Researcher: The target is a PAS domain S-box-containing protein from Nitrosomonas, with this sequence: MNITSENTAELYDSRLQLRNKTTPVTLILTENGTVIESNEKSEKLLGLTIGKTGRKHISSLIPLLTEIDLLEKGNERVNPYLRFLSRIGHRFKVTGAQGRELSCLLYFSDIEYDNQHLIMVMIHPA

The starting design is a 63-residue minibinder: MTLKEYYERYRAEGYRPLAIPLSRGGERALVIAFYREDGPPDPIPVPIQPVSAYTDEELRLLQ

Co-folded model of the target and the binder:
């Protein structure tokens, strides 16, 4: 599966311009945890460069994911323990721009495209 | 359910849309979800479709 950096540059297309200034930092991941898309808010908070995000793994941003699996074993969905932590308002450690440690609420959604399972992560600084 | 039906349903419940372009295989798609600013729950995803599947009117709902 090829993901190219040119497609994220399309954020300047005025017909598709998303005007919600309060839109949360949002990432799209593969099942392996690779960040393949992010919104403009992600660049400021996390130091991600649009078009180069395909090389970052989510565990470099959310250290807990080095210890807890992103996905439930034997199931193509986000680990229910992560969803539980999200529901109770757990403040995750998040590595932000320039290595700064942030405390964030996280929210997860399973999404499917073209028979591929992807994960959306919404990040709210707390 | 159409994007318009998602929008009408979830906007009435205080949700707002977000959209992120996604390119797989050279065609642009939109990852669309509805979220609440004032707390959980997790975002409600819309089934992903190519951008070409939406009318200009539908895309304006996301602005």
């Amino acid at each position: 599966m090829n993901i190219t950096s040119e497609n994220t540059a399309e954020l300047y297309d005025s017909r598709l311009q998303l005007r919600n200034k309060t839109t949360p930092v949002t990432l799209i991941l593969t099942e392996n945890g690779t960040v393949i898309e992010s919104n403009e808010k992600s660049e400021k908070l996390l130091g991600l460069t649009i078009g180069k995000t395909g090389r970052k793994h989510i565990s470099s941003l959310i250290p807990l994911l080095t210890e807890i699996d992103l996905l439930e074993k034997g199931n193509e969905r986000v680990n229910p323990y992560l969803r539980f932590l999200s529901r109770i308002g757990h403040r995750f450690k998040v590595t932000g721009a320039q290595g700064r440690e942030l405390s964030c609420l996280l929210y997860f959604s399973d999404i499917e495209y073209d028979n591929q399972h992807l994960i959306m992560v919404m990040i709210h600084p707390a | 359910m159409t994007l318009k039906e998602y929008y009408e349903r979830y906007r009435a419940e205080g949700y707002r849309p977000l959209a992120i372009p996604l390119s797989r295989g050279g065609e642009r798609a939109l990852v669309i979800a509805f979220y609440r600013e004032d707390g959980p729950p997790d975002p409600i995803p819309v089934p992903i479709q190519p951008v070409s599947a939406y009318t200009d009117e539908e895309l304006r709902l996301l602005q």

What is the site like?

Modeller: The binder's two strands and a long loop lie against the target's sheet, covering target Ile28, Ile111, Tyr113, Met120 and Met122. In that loop, binder Asp42 forms a salt bridge with target Arg83. All structures and binding effects here are computed predictions, not measurements.

Researcher: Each variant is compared with the best design so far, the template. What does P21L do in the binder's first strand?

Modeller: It is predicted to boost binding, and this variant becomes the template. Proline only grazes target Glu37, whereas leucine lies against target Tyr12, Asp13 and Leu16. Leucine may help through its longer reach, or by suiting a strand better than proline.

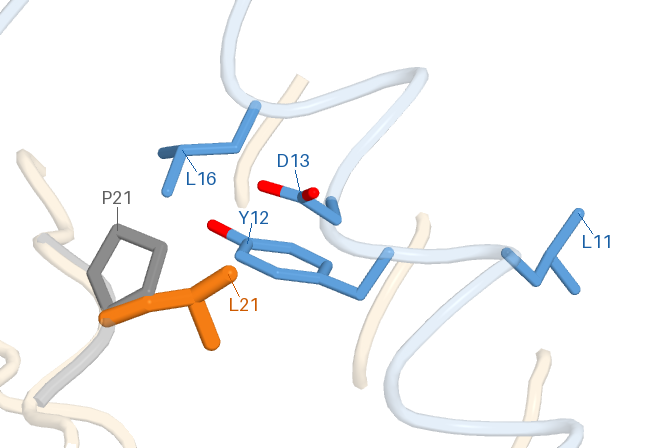
P21L is shown near target Tyr12, Asp13 and Leu16, with the old side chain gray, the new one orange and target residues blue. These views use one predicted model apiece and draw its polar contacts as dashes; only those that persist from model to model count as bonds in the text.

Researcher: What about Y35D in the second strand, with P41L in the loop?

Modeller: Predicted affinity falls sharply, so the template stays. Binder Tyr35 covers target Pro24 and Met122, while aspartate keeps only Met122, and binder Leu41 merely brushes target Tyr107. Putting a charge on a nonpolar patch is a plausible cause, though the mutations are not separated.

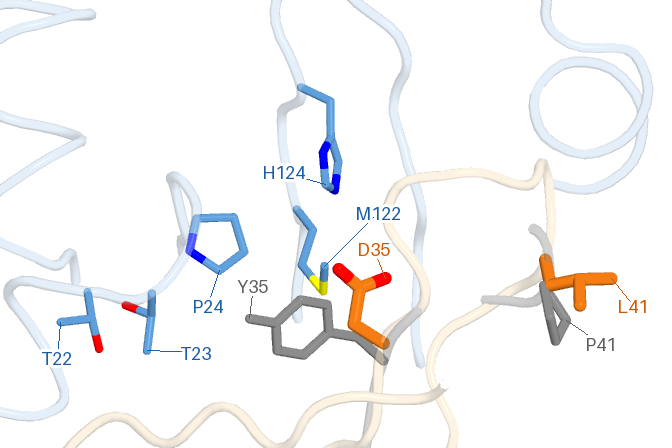
Y35D and P41L are shown with target Pro24, Met122 and nearby residues.

Researcher: And V51L, further along the loop?

Modeller: Predicted affinity is essentially unchanged, and valine stays. The side chain trades contact with target Tyr12 for Ala9, apparently an even exchange.

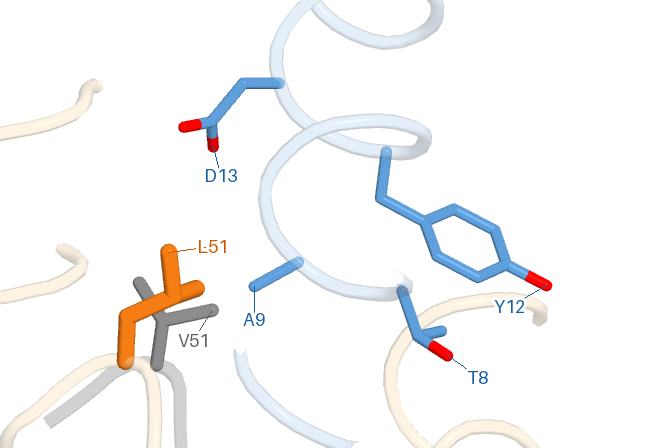
V51L is shown near target Ala9 and Tyr12.

Researcher: How do S23R in the first strand and P41E fare together?

Modeller: The pair is expected to enhance affinity, and both are carried forward. Binder Arg23 keeps serine's backbone hydrogen bond to target Glu37 and adds a salt bridge with target Asp13. Binder Glu41 skims target Tyr107 and Met122, where proline has no lasting contact. The new charge pair may help, but neither mutation can be credited alone.

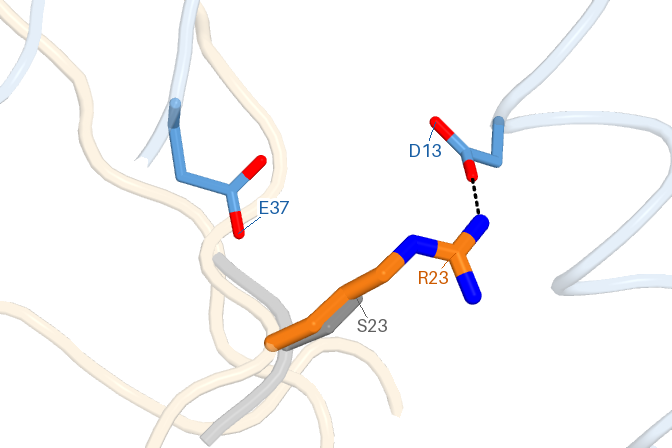
S23R is shown with target Asp13 and Glu37.

Researcher: What happens with L22D in the first strand and P45Y in the loop?

Modeller: They are predicted to diminish binding greatly and are dropped. In the template, binder Leu22 rests on target Tyr113 and Leu118, and binder Pro45 on target Ser109 and Ile111. The variant cannot be placed reliably, so its contacts are unknown. Aspartate may be costly to bury, and tyrosine may be too bulky.

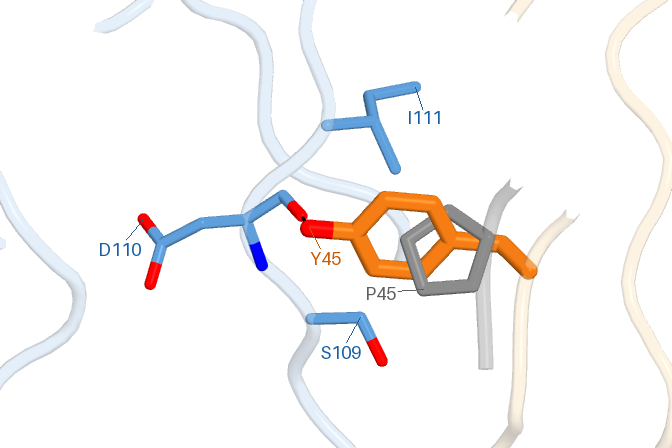
P45Y is shown with target Ser109, Asp110 and Ile111.

Researcher: What about R23M and D42N, plus R60I in the second helix?

Modeller: Predicted affinity falls, and none is kept. Binder Met23 loses the salt bridge to target Asp13, and binder Asn42 loses the one to target Arg83, although the hydrogen bonds to target Glu37 and Phe108 survive. Binder Ile60 gains only a glancing contact with target Arg15. Lost charge pairing is the likely cost.

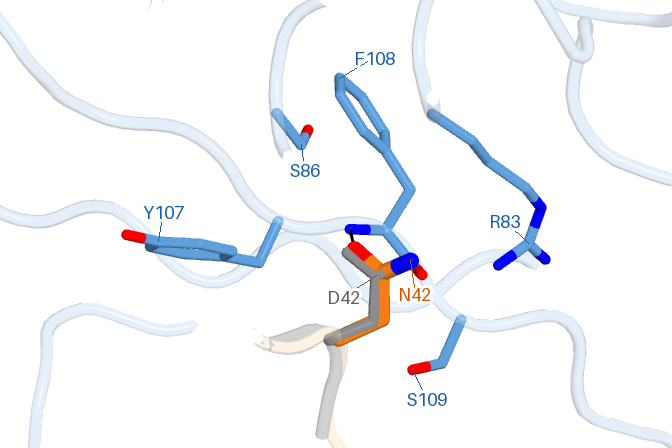
D42N is shown near target Arg83, Ser86 and Phe108.

Researcher: And V31M and Y35H in the second strand, with P43K in the loop?

Modeller: This variant is expected to reduce affinity severely, so the template holds. There, binder Val31 touches target Ile111, and binder Tyr35 covers target Pro24 and Met122. Binder Pro43 nestles against target Tyr107, Met120 and Met122, with a backbone hydrogen bond to target Ser109. The variant has no dependable binding geometry. Lysine seems ill suited to that nonpolar patch, but any of the three could contribute.

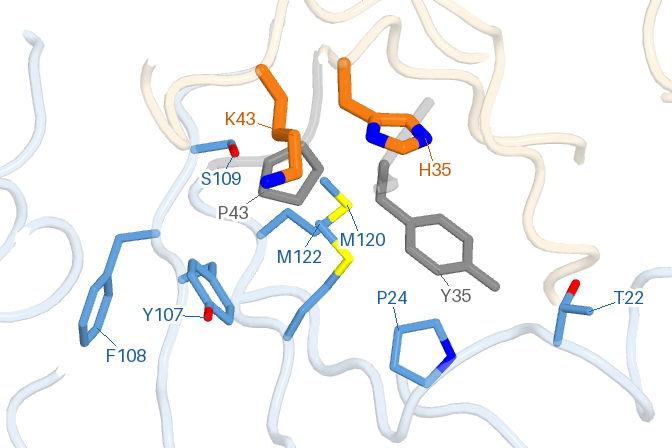
P43K and Y35H are shown near target Pro24, Tyr107, Met120 and Met122.

Researcher: How does the combination of L22N, Y35T and P43L do?

Modeller: Predicted affinity falls steeply, and it is discarded. No trustworthy arrangement of the complex emerges. The original residues cover nonpolar target surface from Tyr113 to Pro24, so disturbing all three probably removes too much packing.

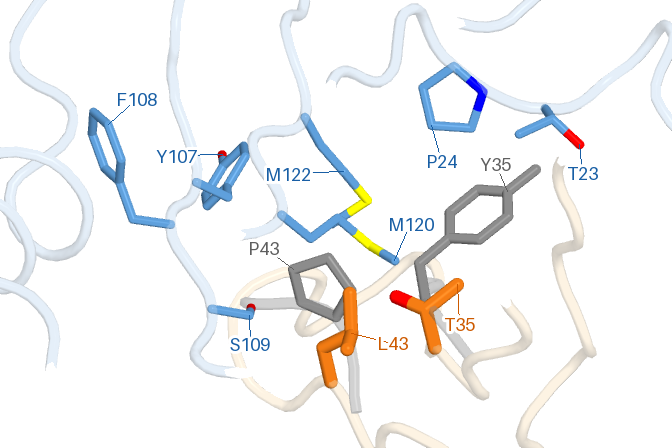
P43L and Y35T are shown near target Pro24, Tyr107 and Met122.

Researcher: What of R23Y, with G39L in the loop and D56E in the second helix?

Modeller: Predicted binding holds level, and the template is retained. Binder Tyr23 keeps the backbone bond to target Glu37 but loses the bridge to target Asp13. Binder Leu39 gives up a faint contact with target Tyr107, and binder Glu56 leaves target Tyr12. This suggests that the Asp13 bridge is dispensable.

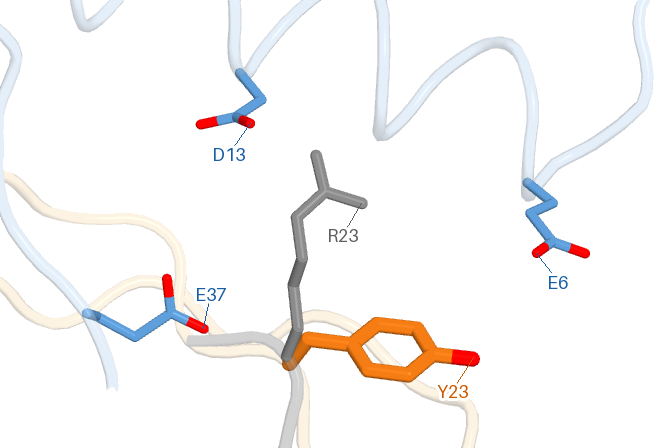
R23Y is shown with target Glu6, Asp13 and Glu37.

Researcher: What does L18V do by itself in the first strand?

Modeller: It is predicted to diminish binding, so leucine stays. Both side chains touch target Thr23, but leucine reaches target Met120, while valine meets Met122 instead. The shorter side chain may fill this spot less well in this template.

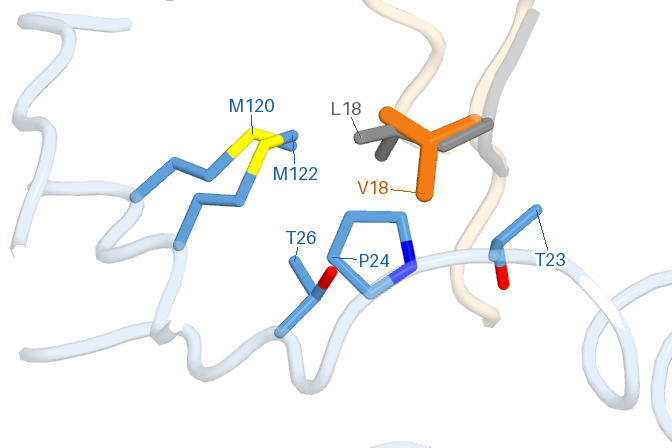
L18V is shown near target Thr23, Met120 and Met122.

Researcher: And R16K and I20V in the first strand, with E27R in the second?

Modeller: Predicted affinity rises, and all three enter the template. Where binder Glu27 only grazes target Tyr113, arginine forms a salt bridge with target Asp114. Binder Val20 keeps isoleucine's contacts with target Thr26 and Ile28 and adds Ser38. Binder Lys16 brushes target Thr22, where arginine has no stable contact in the preceding template. A positive charge plausibly suits the acidic target loop, though its share is not isolated.

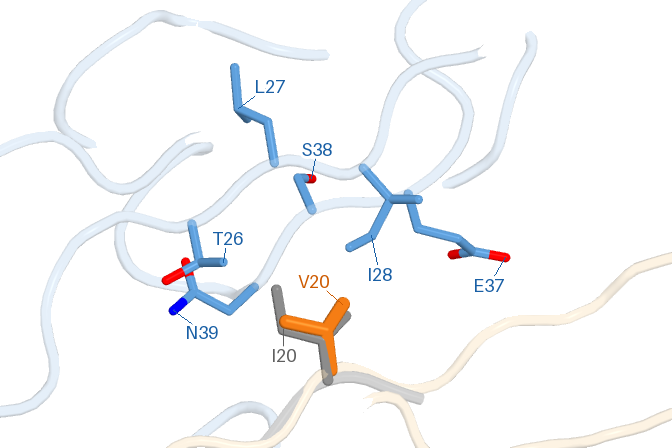
I20V is shown near target Thr26, Ile28 and Ser38.

Researcher: What about A19V in the first strand, with P40N and I48L in the loop?

Modeller: Expected affinity hardly moves, and they are not adopted. Binder Val19 gains contact with target Leu16, and binder Asn40 stays on target Arg87 while adding a hydrogen bond to target Tyr107. Binder Leu48 covers target Ile111 and Tyr113 as isoleucine does. The contacts do not explain why these additions bring no gain.

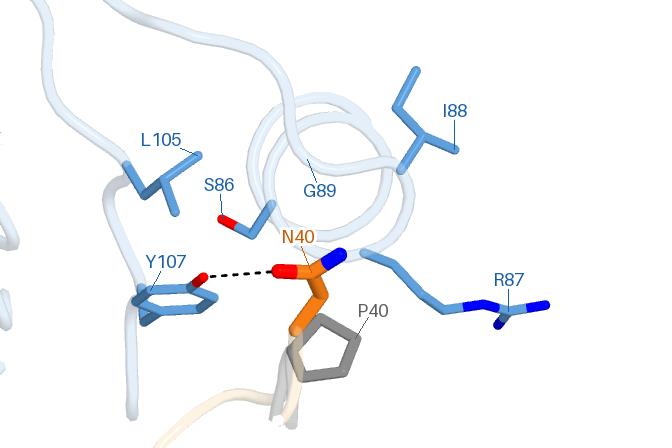
P40N is shown near target Arg87 and Tyr107.

Researcher: How does Y35W fare alone?

Modeller: Predicted affinity stays about the same, so tyrosine remains. Tryptophan preserves the contacts with target Pro24 and Met122 and extends to Thr22 and His124. Tyrosine's ring may already cover the useful part of that patch.

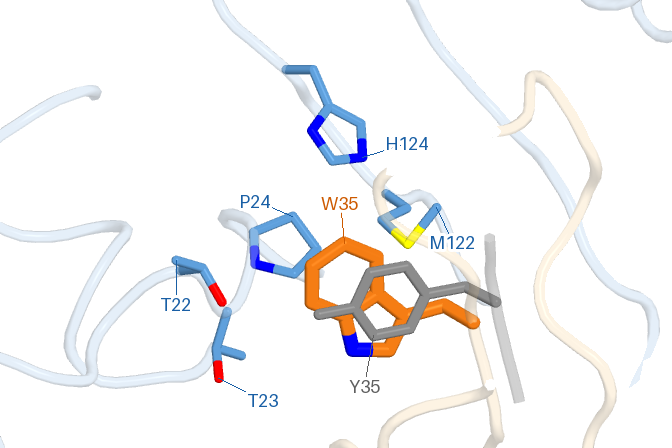
Y35W is shown near target Thr22, Pro24, Met122 and His124.

Researcher: And P43T alone?

Modeller: It is expected to reduce affinity, and proline is kept. Of proline's contacts, threonine retains only target Met122, losing Tyr107, Met120 and the backbone bond to Ser109. Next door, binder Asp42 loses its bridge to target Arg83 and its hydrogen bond to the backbone of target Phe108. Proline's rigid ring probably both packs and holds the loop in position.

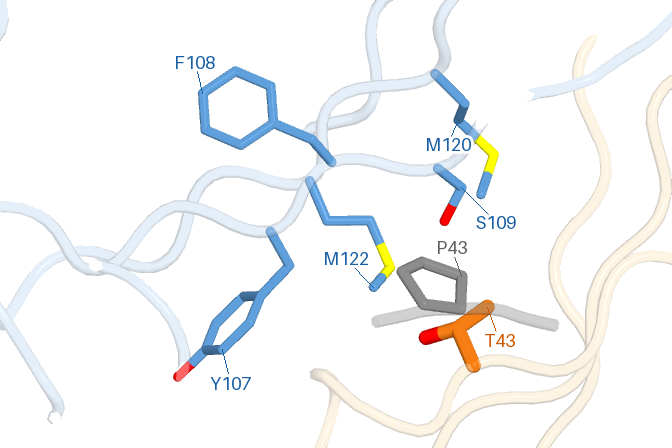
P43T is shown near target Tyr107, Ser109, Met120 and Met122.

Researcher: What happens when G39D accompanies P43L?

Modeller: Together they are predicted to diminish binding, and neither is retained. Binder Asp39 loses glycine's light contact with target Tyr107. Binder Leu43, like threonine, keeps only target Met122, and the bridge from binder Asp42 to target Arg83 disappears again. Being nonpolar seems insufficient to replace proline, although G39D may contribute.

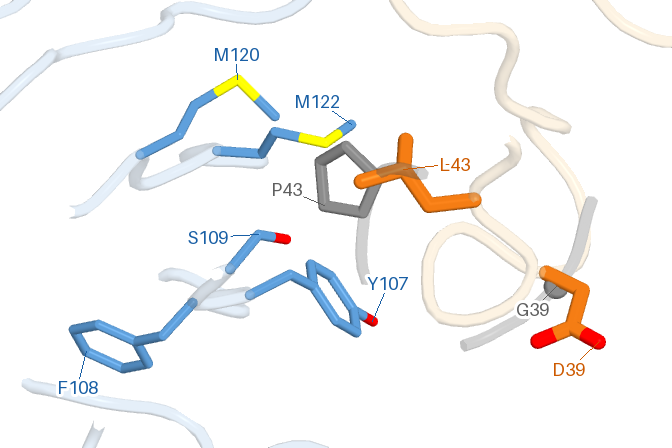
P43L and G39D are shown near target Tyr107, Met120 and Met122.

Researcher: What does Q63H do at the binder's C-terminus?

Modeller: It makes no appreciable difference to predicted binding, and glutamine stays. Histidine settles against target Arg19, whereas glutamine only skims target Arg19 and Asn20. A contact at the chain end may be too mobile to matter.

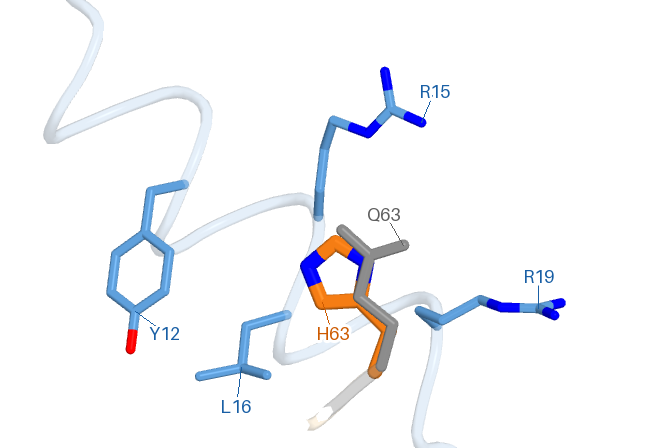
Q63H is shown near target Arg15, Leu16 and Arg19.

Researcher: What about L18V together with V46I in the loop?

Modeller: Predicted affinity is roughly unchanged, and the template stands. Binder Leu18 here touches target Pro24 and Met120, while valine touches Thr23. Neither side chain at binder position 46 engages the target steadily. Since L18V alone lowers predicted affinity in an earlier template, its cost seems to depend on context. The contacts do not reveal whether V46I or the newer template makes the difference.

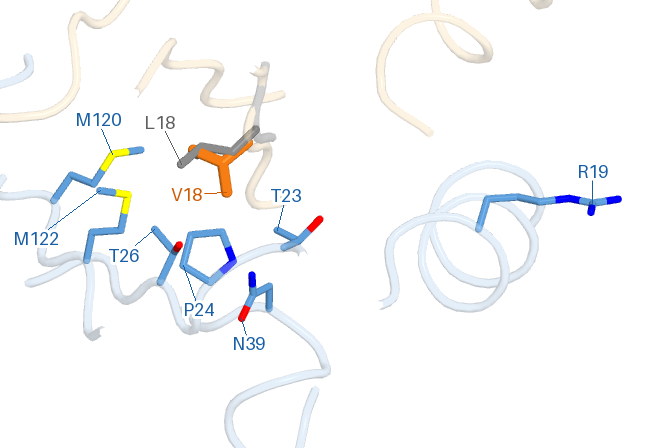
L18V is shown near target Thr23, Pro24 and Met120.

Researcher: And R24Y in the first strand, with L62Y in the second helix?

Modeller: Predicted affinity falls, so both are left out. Binder Tyr24 still lies against target Ile36, but arginine's hydrogen bond to target Gln116 gives way to simple packing. Binder Tyr62 just reaches target Tyr12, where leucine has no persistent contact. The lost hydrogen bond may matter, but L62Y cannot be excluded.

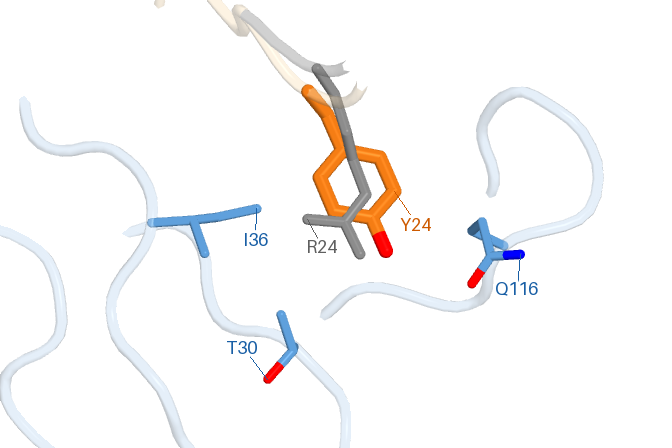
R24Y is shown with target Thr30, Ile36 and Gln116.

Researcher: Which design is best overall?

Modeller: The one carrying R16K, I20V, P21L, S23R, E27R and P41E. Its predicted binding is far better than the starting design's, and its interface is modelled with confidence. Its sequence is: MTLKEYYERYRAEGYKPLAVLLRRGGRRALVIAFYREDGPEDPIPVPIQPVSAYTDEELRLLQ

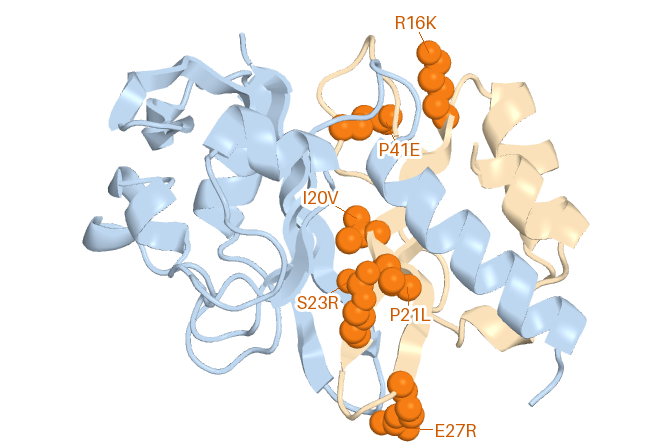
The whole final complex is shown with the target pale blue, the binder pale orange and side chains that differ from the start as orange spheres.

Researcher: What does this target want from a binder?

Modeller: The predictions favor a nonpolar face against the target's sheet. Binder Leu18, Val20, Leu22, Ala29, Val31 and Ala33 supply it from the strands, with Pro45 and Ile48 from the loop. Binder position 43 favors proline, against target Tyr107, Met120 and Met122, beside an aspartate at 42 that pairs with target Arg83. At binder position 35, either tyrosine or tryptophan suits target Pro24 and Met122.

Around that face, the favored design has binder Arg24 bonding to target Gln116 and binder Arg27 pairing with target Asp114, though neither is changed in isolation. Binder position 23 keeps its backbone bond to target Glu37 across several side chains, and its arginine ends up pairing with Glu37 rather than Asp13. Leucine is favored over proline at binder position 21, even though its early contacts do not persist.

The predictions argue against replacing binder Pro43 and, less directly, against small polar or acidic residues at binder positions 22 and 35, or removing the charge at 42. Extra contacts at the margins bring little predicted gain, so the central packing and the shape of the loop come first.